# Designing an antibody Fv against a Dialister DUF739 protein

The target is a DUF739 family protein from Dialister: MRGKERPKFKYDYLRGFIRENFETLANYASFLGISPSTLNDRLNGNTSFTQDDIYKTANFALDRKLTAAEVDLLFFNF

The starting Fv, numbered sequentially along each chain: VH: EVKLEESGGGLVQPGGSMKLSCVASGIDISDYRMSWVRQSPEKGLEWVAEIDYESDNYATHYAASVKGRFTISRDDSKSSVYLQMNNLRPEDTGIYYCTTGTGGVSPKNYWGQGTSLTVSS VL: DIVLTQSPASLAVSLGQRATISCRASESLSYGGVNFVNWFQQRPGQPPKLLIYASSLLKSGVPARFSGSGSGTDFSLNIHPMEEDDTAMYFCQQYRRLPWTFGGGTKLEIK

Predicted complex (target, then binder):
């Protein structure tokens, strides 16, 4: 049996970002156009955030575009 | 607690000038675009001017009705925003609010209590 | 400029019933999968207060009986159930492009 362990990104900074800028997970899920349960799957590492999720967050969550370093911290943190 | 406090309104004759001030506390305004929005019975809520933050070189934007007469500025070290209004007209009468975050998807949209301007002979 | 047309201009709703306020834009307020629409409540003598941002995202501290929906050019604010504290003016605002513009407002009161 071929076992592979997917890298698990840590979303502690993203959870903080959501609390700060969207206040609730439900608001962030709605912003992404996904269900709260789908968002939980992504935050728990069961599924991946899509390019569309990252694009929307990077370009529209704040009053400015996120930097590459900020995107790395939010979505690609180990 | 975030607080925006406007001042400098009053009664002025047509053709006159007035300078409004907005002092912020409880936030670092250097992270925000800052705006003035006015309200009158005749025109409702009307965006007037906006000034960007340092990374956008403090770019300014104006409603067509005030362009060339009004100048928005900021002093982040004093946590303050200003609106210099020249050649005032009766149509400029209203309550002037200082606001944040009007151009983003952020719940950090703060408003002051407003300062009243009356332009009348 | 993007023109926002609110309807109705005035609305009276019985306690416990649904209030629906419409905002129609002269051009799309949707870009990149995001709706650039805010809803504000304004009580007499007070500044506007943000209720809903991005057409449907509820501001913290706003009761869950408020909701927003829509896309493109047509947006709605719903209040259900209507409560006495909801008597106020309501405004939509677009932030898709400069100049930022507001709807003309809707006066909501208890029937």
């Amino acid at each position: 049996m071929r076992g592979k362990e997917r890298p698990k990104f840590k979303y502690d900074y993203l959870r903080g970002f959501i609390r700060e800028n969207f206040e609730t997970l439900a608001n962030y899920a709605s912003f992404l156009g996904i269900s709260p349960s789908t968002l939980n799957d992504r935050l728990n590492g069961n599924t991946s955030f899509t390019q569309d999720d990252i694009y929307k967050t990077a370009n529209f969550a704040l009053d400015r575009k996120l930097t590459a370093a900020e995107v790395d911290l939010l979505f690609f943190n180990f | 607690e975030v607080k925006l406090e406007e001042s400098g309104g009053g009664l002025v004759q047509p053709g006159g000038s007035m300078k409004l001030s907005c002092v912020a506390s409880g936030i670092d305004i250097s992270d925000y675009r800052m705006s003035w929005v006015r309200q009158s019975p005749e025109k409702g809520l009307e965006w007037v001017a906006e000034i960007d933050y340092e990374s956008d070189n403090y770019a300014t934007h104006y409603a067509a009705s005030v362009k060339g007469r009004f100048t928005i500025s900021r002093d982040d070290s004093k946590s303050s925003v200003y609106l210099q209004m020249n050649n005032l007209r009766p149509e400029d009468t209203g309550i002037y609010y200082c606001t944040t975050g009007t151009g983003g998807v952020s719940p950090k949209n703060y408003w002051g209590q407003g300062t009243s301007l009356t332009v009348s002979s | 400029d993007i023109v926002l047309t609110q309807s109705p201009a005035s609305l009276a709703v019985s306690l416990g019933q649904r209030a629906t306020i419409s905002c129609r834009a002269s051009e799309s307020l949707s870009y990149g999968g995001v709706n650039f629409v805010n809803w504000f409540q304004q009580r007499p003598g007070q500044p506007p207060k943000l209720l809903i941002y991005a057409s449907s995202l509820l501001k913290s501290g706003v009761p869950a009986r408020f909701s927003g929906s829509g896309s493109g050019t047509d947006f709605s604010l719903n209040i259900h159930p209507m409560e006495e504290d909801d008597t106020a003016m309501y405004f939509c605002q677009q932030y898709r492009r400069l100049p930022w513009t507001f709807g003309g407002g809707t006066k909501l009161e208890i029937k």

Every structure here, and every gain or loss in binding, is computed rather than measured.

## The heavy-chain loops

Round 1 puts isoleucine in place of heavy-chain Ser106 and histidine in place of light-chain Leu58. The starting design has no reliable pose, so neither old residue has known contacts. The mutant is predicted to be affinity-reducing and is dropped. It has no reliable pose either, leaving the reason unknown.

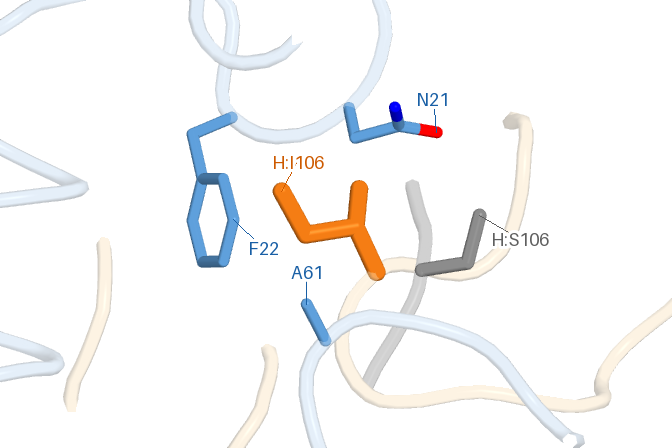
Isoleucine in place of heavy-chain Ser106 with target Asn21, Phe22 and Ala61; old side chains are gray, new ones orange and target residues blue. Dashes in these pictures mark polar contacts in a single prediction; a bond that most other predictions lack is treated as absent in the text.

Round 2 tries arginine in place of heavy-chain Tyr53 (CDR-H2) and alanine in place of light-chain Leu29 (CDR-L1), again with no contacts to go on. The predicted interaction is greatly reinforced, and this becomes the running best. Arg53 forms a salt bridge with target Asp63, despite the like charge of target Arg64 nearby, while Ala29 makes no lasting contact. Charge pairing is the likelier explanation, though the mutations are not separated.

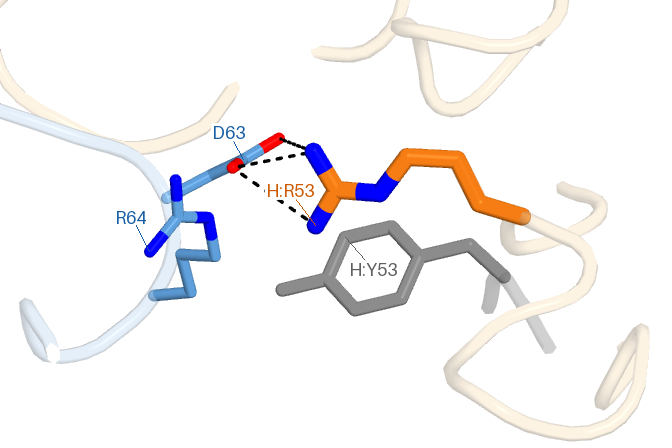
Arginine in place of heavy-chain Tyr53, with target Asp63 and Arg64.

Round 3 has alanine in place of heavy-chain Lys108 (CDR-H3), which packs and forms a salt bridge with target Glu20, and aspartate in place of light-chain Gly33, which grazes target Lys56. Predicted recognition is far poorer than in the running best. No dependable pose remains. Alanine cannot pair with Glu20, but the aspartate may share the blame.

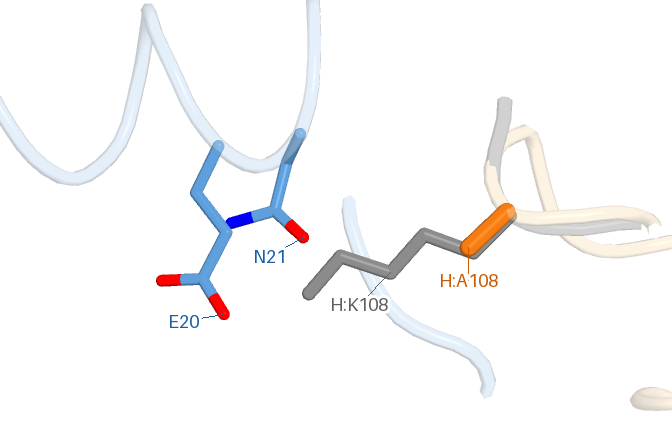
Alanine in place of heavy-chain Lys108, laid onto the earlier pose, with target Glu20 and Asn21.

Round 4 puts phenylalanine in place of heavy-chain Arg53, the partner of target Asp63, and tyrosine in place of light-chain Phe36, which packs against target Phe60. The prediction classes this as strongly affinity-reducing. Both new residues only skim those partners, although light-chain Ser60 gains packing with target Glu23. Losing a salt bridge and an aromatic contact together probably explains the drop.

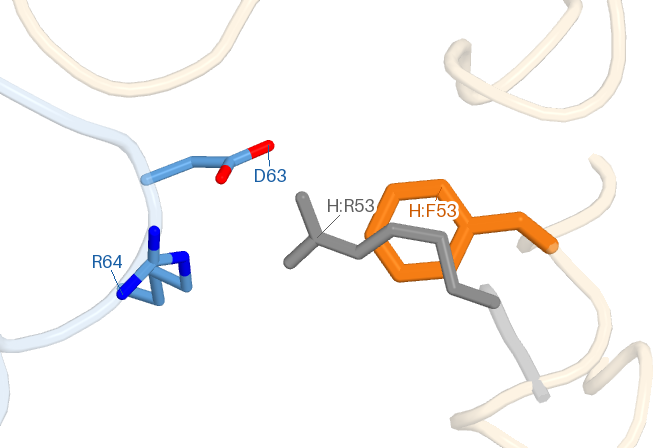
Phenylalanine in place of heavy-chain Arg53, with target Asp63 and Arg64.

## The light-chain loops

Round 5 tests aspartate in place of light-chain Gly32, which brushes target Tyr55, Lys56 and Phe60, and proline in place of light-chain Val34, which rests on target Phe31 and Phe60. The modelled interaction is severely undermined. The pose becomes uncertain, perhaps because proline distorts CDR-L1 or a carboxylate sits badly among aromatic rings.

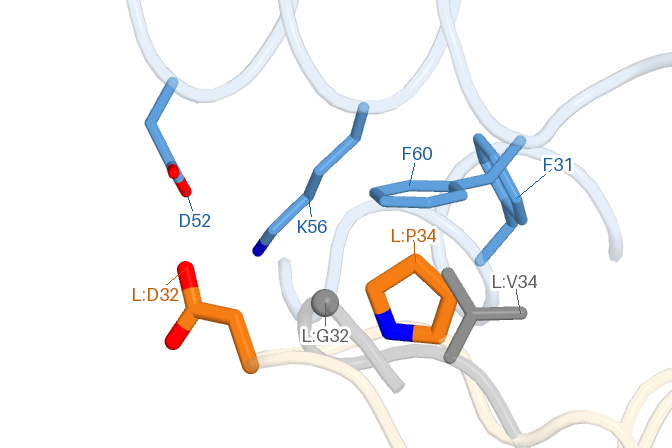
Proline in place of light-chain Val34 and aspartate in place of Gly32, with target Phe31, Asp52, Lys56 and Phe60.

Round 6 combines asparagine in place of heavy-chain Lys108, tyrosine in place of light-chain Leu57 and lysine in place of light-chain Ser60. The old residues respectively pair with target Glu20, pack against target Phe22 and Asn27, and hydrogen-bond to target Glu23. Recognition is expected to be much poorer than in the running best. With three contact sites altered and no trustworthy pose, no single cause stands out.

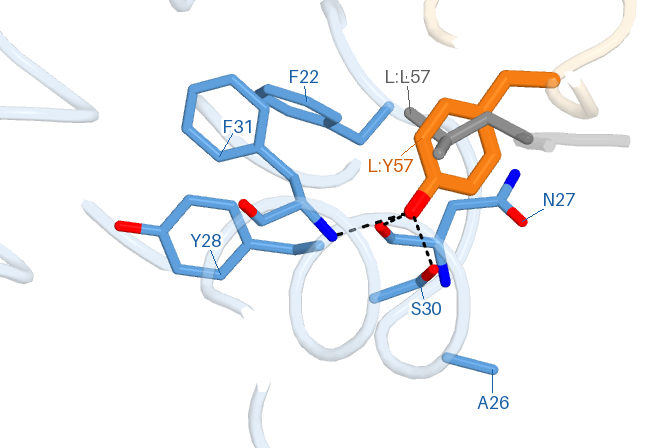
Tyrosine in place of light-chain Leu57, with target Phe22, Asn27, Ser30 and Phe31.

## CDR-H3 and its neighbors

Round 7 puts isoleucine in place of heavy-chain Arg33, which packs against target Asp63 and hydrogen-bonds to its backbone, and leucine in place of heavy-chain Pro107, which lies against target Asn21 and Glu23. The mutant is computed to be sharply affinity-reducing. It cannot be placed confidently. Isoleucine's side chain offers no hydrogen bond, and removing proline may loosen CDR-H3.

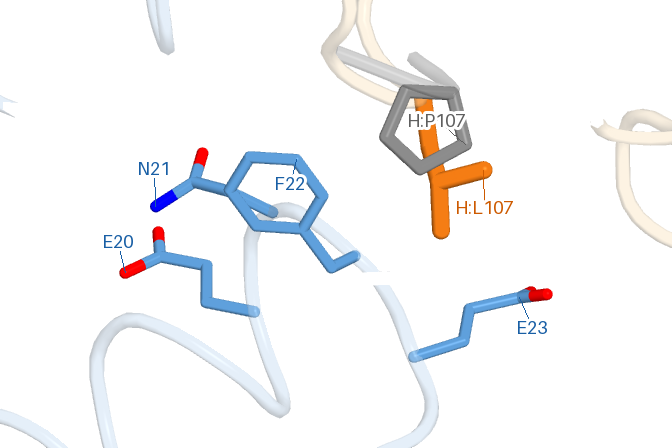
Leucine in place of heavy-chain Pro107, with target Glu20 through Glu23.

Round 8 has aspartate in place of heavy-chain Gly103, glycine in place of heavy-chain Lys108 and phenylalanine in place of light-chain Tyr31. Gly103 grazes target Asp63, Lys108 pairs with target Glu20, and Tyr31 packs against target Phe60. Together they badly undermine the predicted interaction. No firm pose emerges, but removing a positive charge and adding a negative one plausibly suits these acidic partners poorly.

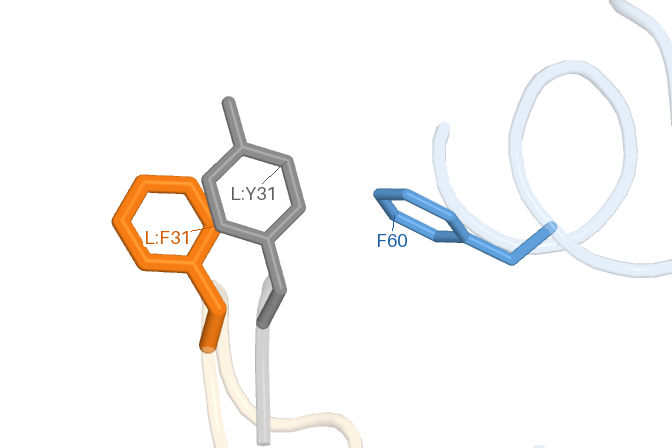
Phenylalanine in place of light-chain Tyr31, laid onto the earlier pose, with target Phe60.

Round 9 tries glutamate in place of heavy-chain Pro107, which sits on target Asn21 and Glu23, and glutamine in place of light-chain Tyr31, which sits on target Phe60. Modelled recognition falls far below the running best. The pose is again unresolved. Target Glu20 and Glu23 could repel the glutamate, and glutamine gives up an aromatic ring.

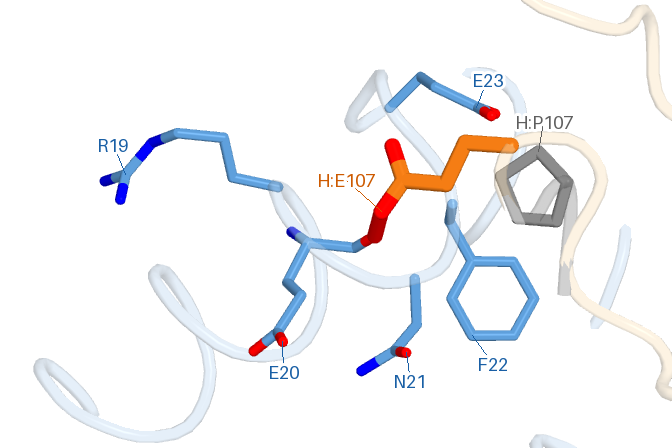
Glutamate in place of heavy-chain Pro107, with target Arg19 through Glu23.

## Around target Lys56 and Asp63

Round 10 introduces lysine in place of heavy-chain Arg33, valine in place of heavy-chain Gly104 and phenylalanine in place of light-chain Gly32. Arg33 packs and hydrogen-bonds with target Asp63, Gly104 skims target Phe60 through Asp63, and Gly32 skims target Tyr55, Lys56 and Phe60. The mutant is predicted to be affinity-enhancing and becomes the running best.

Phe32 packs against target Asp52, Tyr55 and Lys56, and light-chain Val34 gains contact with that lysine. Val104 meets target Leu62 and Asp63, which Lys33 only brushes. Heavy-chain Val105 loses its packing with target Phe22 and its backbone hydrogen bond to target Phe60. The added nonpolar contact seems to outweigh these losses.

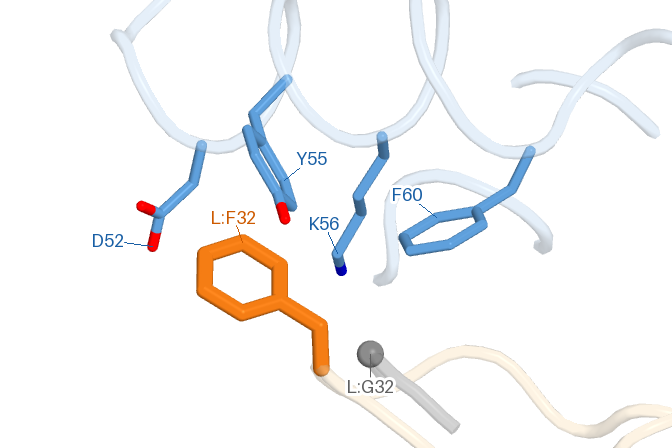
Phenylalanine in place of light-chain Gly32, with target Asp52, Tyr55, Lys56 and Phe60.

Round 11 puts phenylalanine in place of heavy-chain Tyr32, which has no stable contact, and glycine back in place of heavy-chain Val104, which packs against target Leu62 and Asp63. The computed interaction is reinforced, and both mutations carry forward. Heavy-chain Phe32 makes no stable contact either and Gly104 just grazes Asp63, so contacts do not explain the gain. The valine appears dispensable.

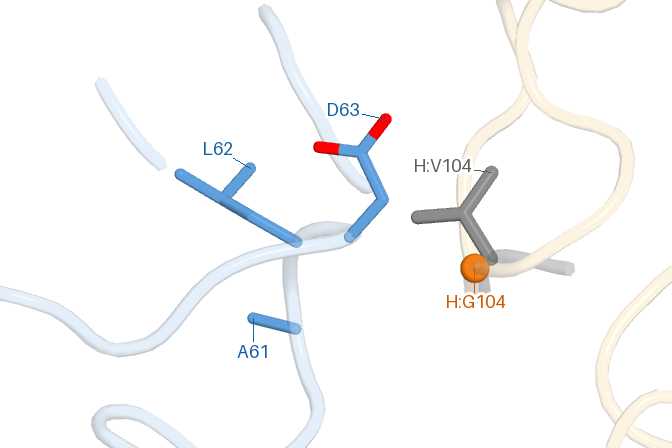
Glycine in place of heavy-chain Val104, with target Ala61, Leu62 and Asp63.

## CDR-L2 and the nearby framework

Round 12 tests arginine in place of heavy-chain Lys108, the partner of target Glu20, and asparagine in place of light-chain Leu57, which packs against target Phe22 and Asn27. Predicted recognition is far poorer than in the running best. Arg108 keeps the salt bridge but not the packing, and Asn57 keeps Asn27 but loses Phe22. A new hydrogen bond from light-chain Ser56 to target Ser30 apparently cannot make up for the lost nonpolar contact.

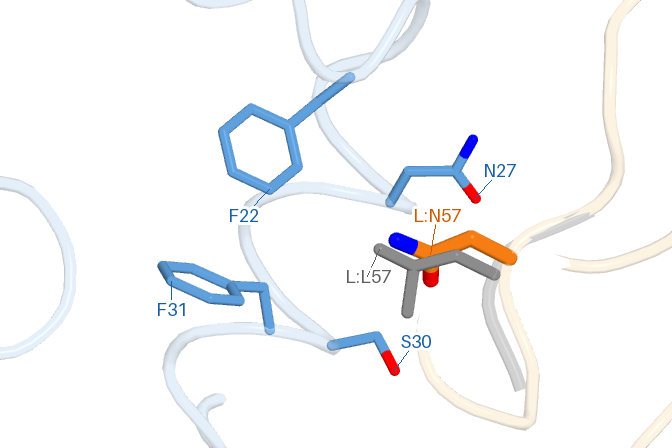
Asparagine in place of light-chain Leu57, with target Phe22, Asn27, Ser30 and Phe31.

Round 13 repeats asparagine in place of light-chain Leu57, now with alanine in place of heavy-chain Pro107, which rests on target Asn21 and Glu23. The predicted classification is affinity-reducing. Asn57 hydrogen-bonds to target Ser30 and the Asn27 backbone, while Ala107 packs against Glu23 and makes a backbone hydrogen bond with Asn21. Heavy-chain Lys33, Val105 and Ser106 also gain contacts. Both Asn57 variants lose the leucine's contact with target Phe22, suggesting that extra polar bonds do not replace it.

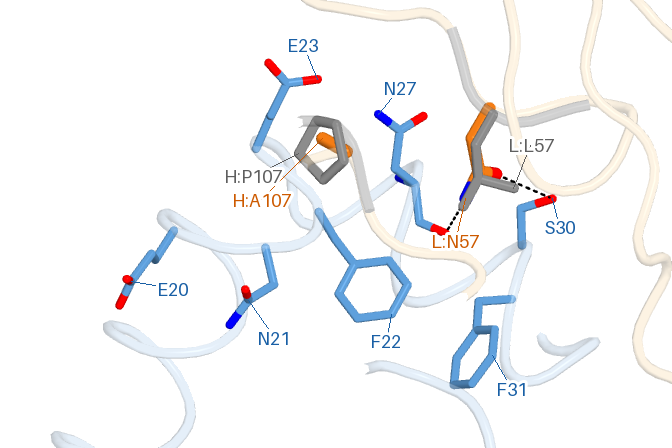
Asparagine in place of light-chain Leu57 and alanine in place of heavy-chain Pro107, with target Glu20 through Glu23, Asn27, Ser30 and Phe31.

Round 14 puts asparagine in place of heavy-chain Asp56, which grazes target Arg64, and histidine in place of light-chain Tyr53, a framework residue that hydrogen-bonds to target Glu23, Asn27 and the Phe22 backbone. The modelled interaction is reinforced, giving a new running best. Asn56 has no lasting contact and His53 only brushes target Asn21, so the contacts leave this improvement unexplained.

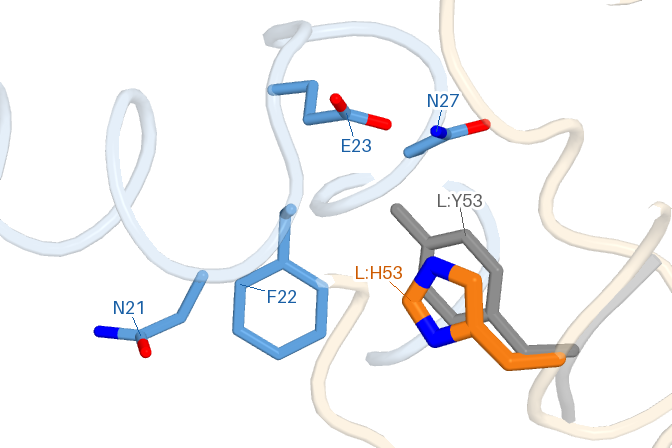
Histidine in place of light-chain Tyr53, with target Asn21, Phe22, Glu23 and Asn27.

## CDR-L1 and the target's aromatic rings

Round 15 tries tryptophan in place of light-chain Val34, which packs against target Phe31, Lys56 and Phe60, and asparagine in place of light-chain Ser56, which hydrogen-bonds to target Ser30. Expected recognition is much poorer than in the running best. No convincing pose survives, possibly because the larger side chains crowd snug sites.

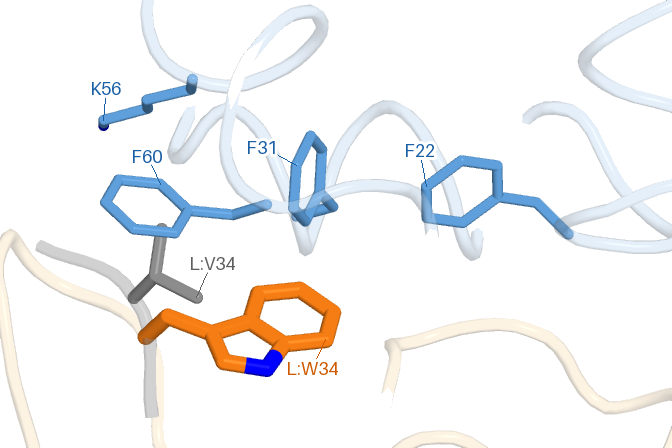
Tryptophan in place of light-chain Val34, with target Phe22, Phe31, Lys56 and Phe60.

Round 16 combines arginine in place of heavy-chain Pro107, leucine in place of light-chain Phe32 and phenylalanine in place of light-chain Val34. Pro107 touches target Asn21 and Glu23, Phe32 covers target Asp52, Tyr55 and Lys56, and Val34 meets target Phe31, Lys56 and Phe60. The mutant is predicted to be strongly affinity-reducing. Arg107 forms salt bridges with target Glu20 and Glu23, but Leu32 retains only Tyr55 and Phe34 loses Lys56. Thinner CDR-L1 packing or the missing proline may outweigh the new charge pairs.

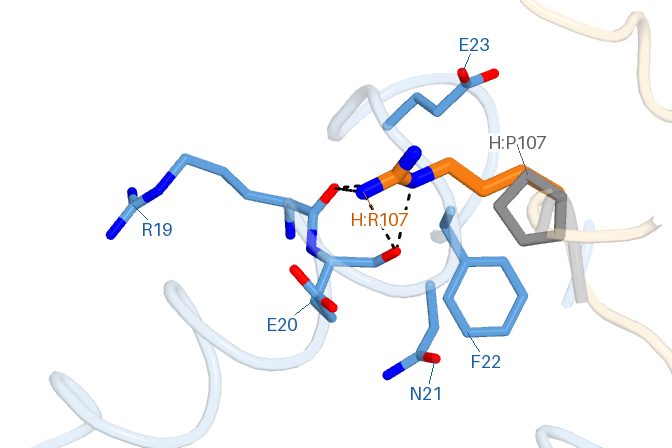
Arginine in place of heavy-chain Pro107, with target Arg19 through Glu23.

## What this target wants

The overall best comes from round 14, with a confident modelled interface and far better predicted binding than the start. It carries heavy-chain Phe32, Lys33, Arg53 and Asn56, and light-chain Ala29, Phe32 and His53.

Its sequence: VH: EVKLEESGGGLVQPGGSMKLSCVASGIDISDFKMSWVRQSPEKGLEWVAEIDRESNNYATHYAASVKGRFTISRDDSKSSVYLQMNNLRPEDTGIYYCTTGTGGVSPKNYWGQGTSLTVSS VL: DIVLTQSPASLAVSLGQRATISCRASESASYFGVNFVNWFQQRPGQPPKLLIHASSLLKSGVPARFSGSGSGTDFSLNIHPMEEDDTAMYFCQQYRRLPWTFGGGTKLEIK

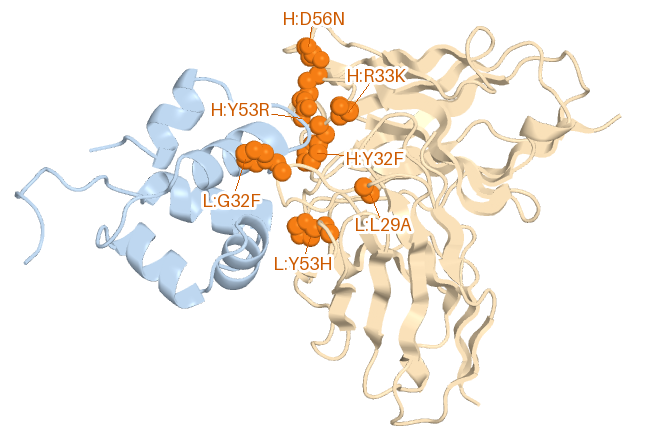
The final complex, with the target pale blue, the binder pale orange and side chains that differ from the start as orange spheres.

On the heavy chain, the predictions favor positive side chains facing acids: Arg53 for target Asp63 and Lys108 for target Glu20. Compact, nonpolar Val105 packs against target Ala61, and Pro107 against target Asn21 and Glu23.

On the light chain, they favor aromatic Tyr31 and Phe36 against target Phe60, Phe32 across target Asp52, Tyr55 and Lys56, and a modest-sized Val34 beside target Phe31. In CDR-L2, hydrophobic Leu57 covers target Phe22, while Ser56, the Leu58 backbone and Ser60 hydrogen-bond to target Ser30, Asn27 and Glu23 respectively.

The predictions argue against acids near the target's carboxylates, replacing heavy-chain Pro107 or Lys108, proline or bulky rings at light-chain position 34, and trading nonpolar packing for extra polar bonds. Every round combines mutations, so each preference remains an inference.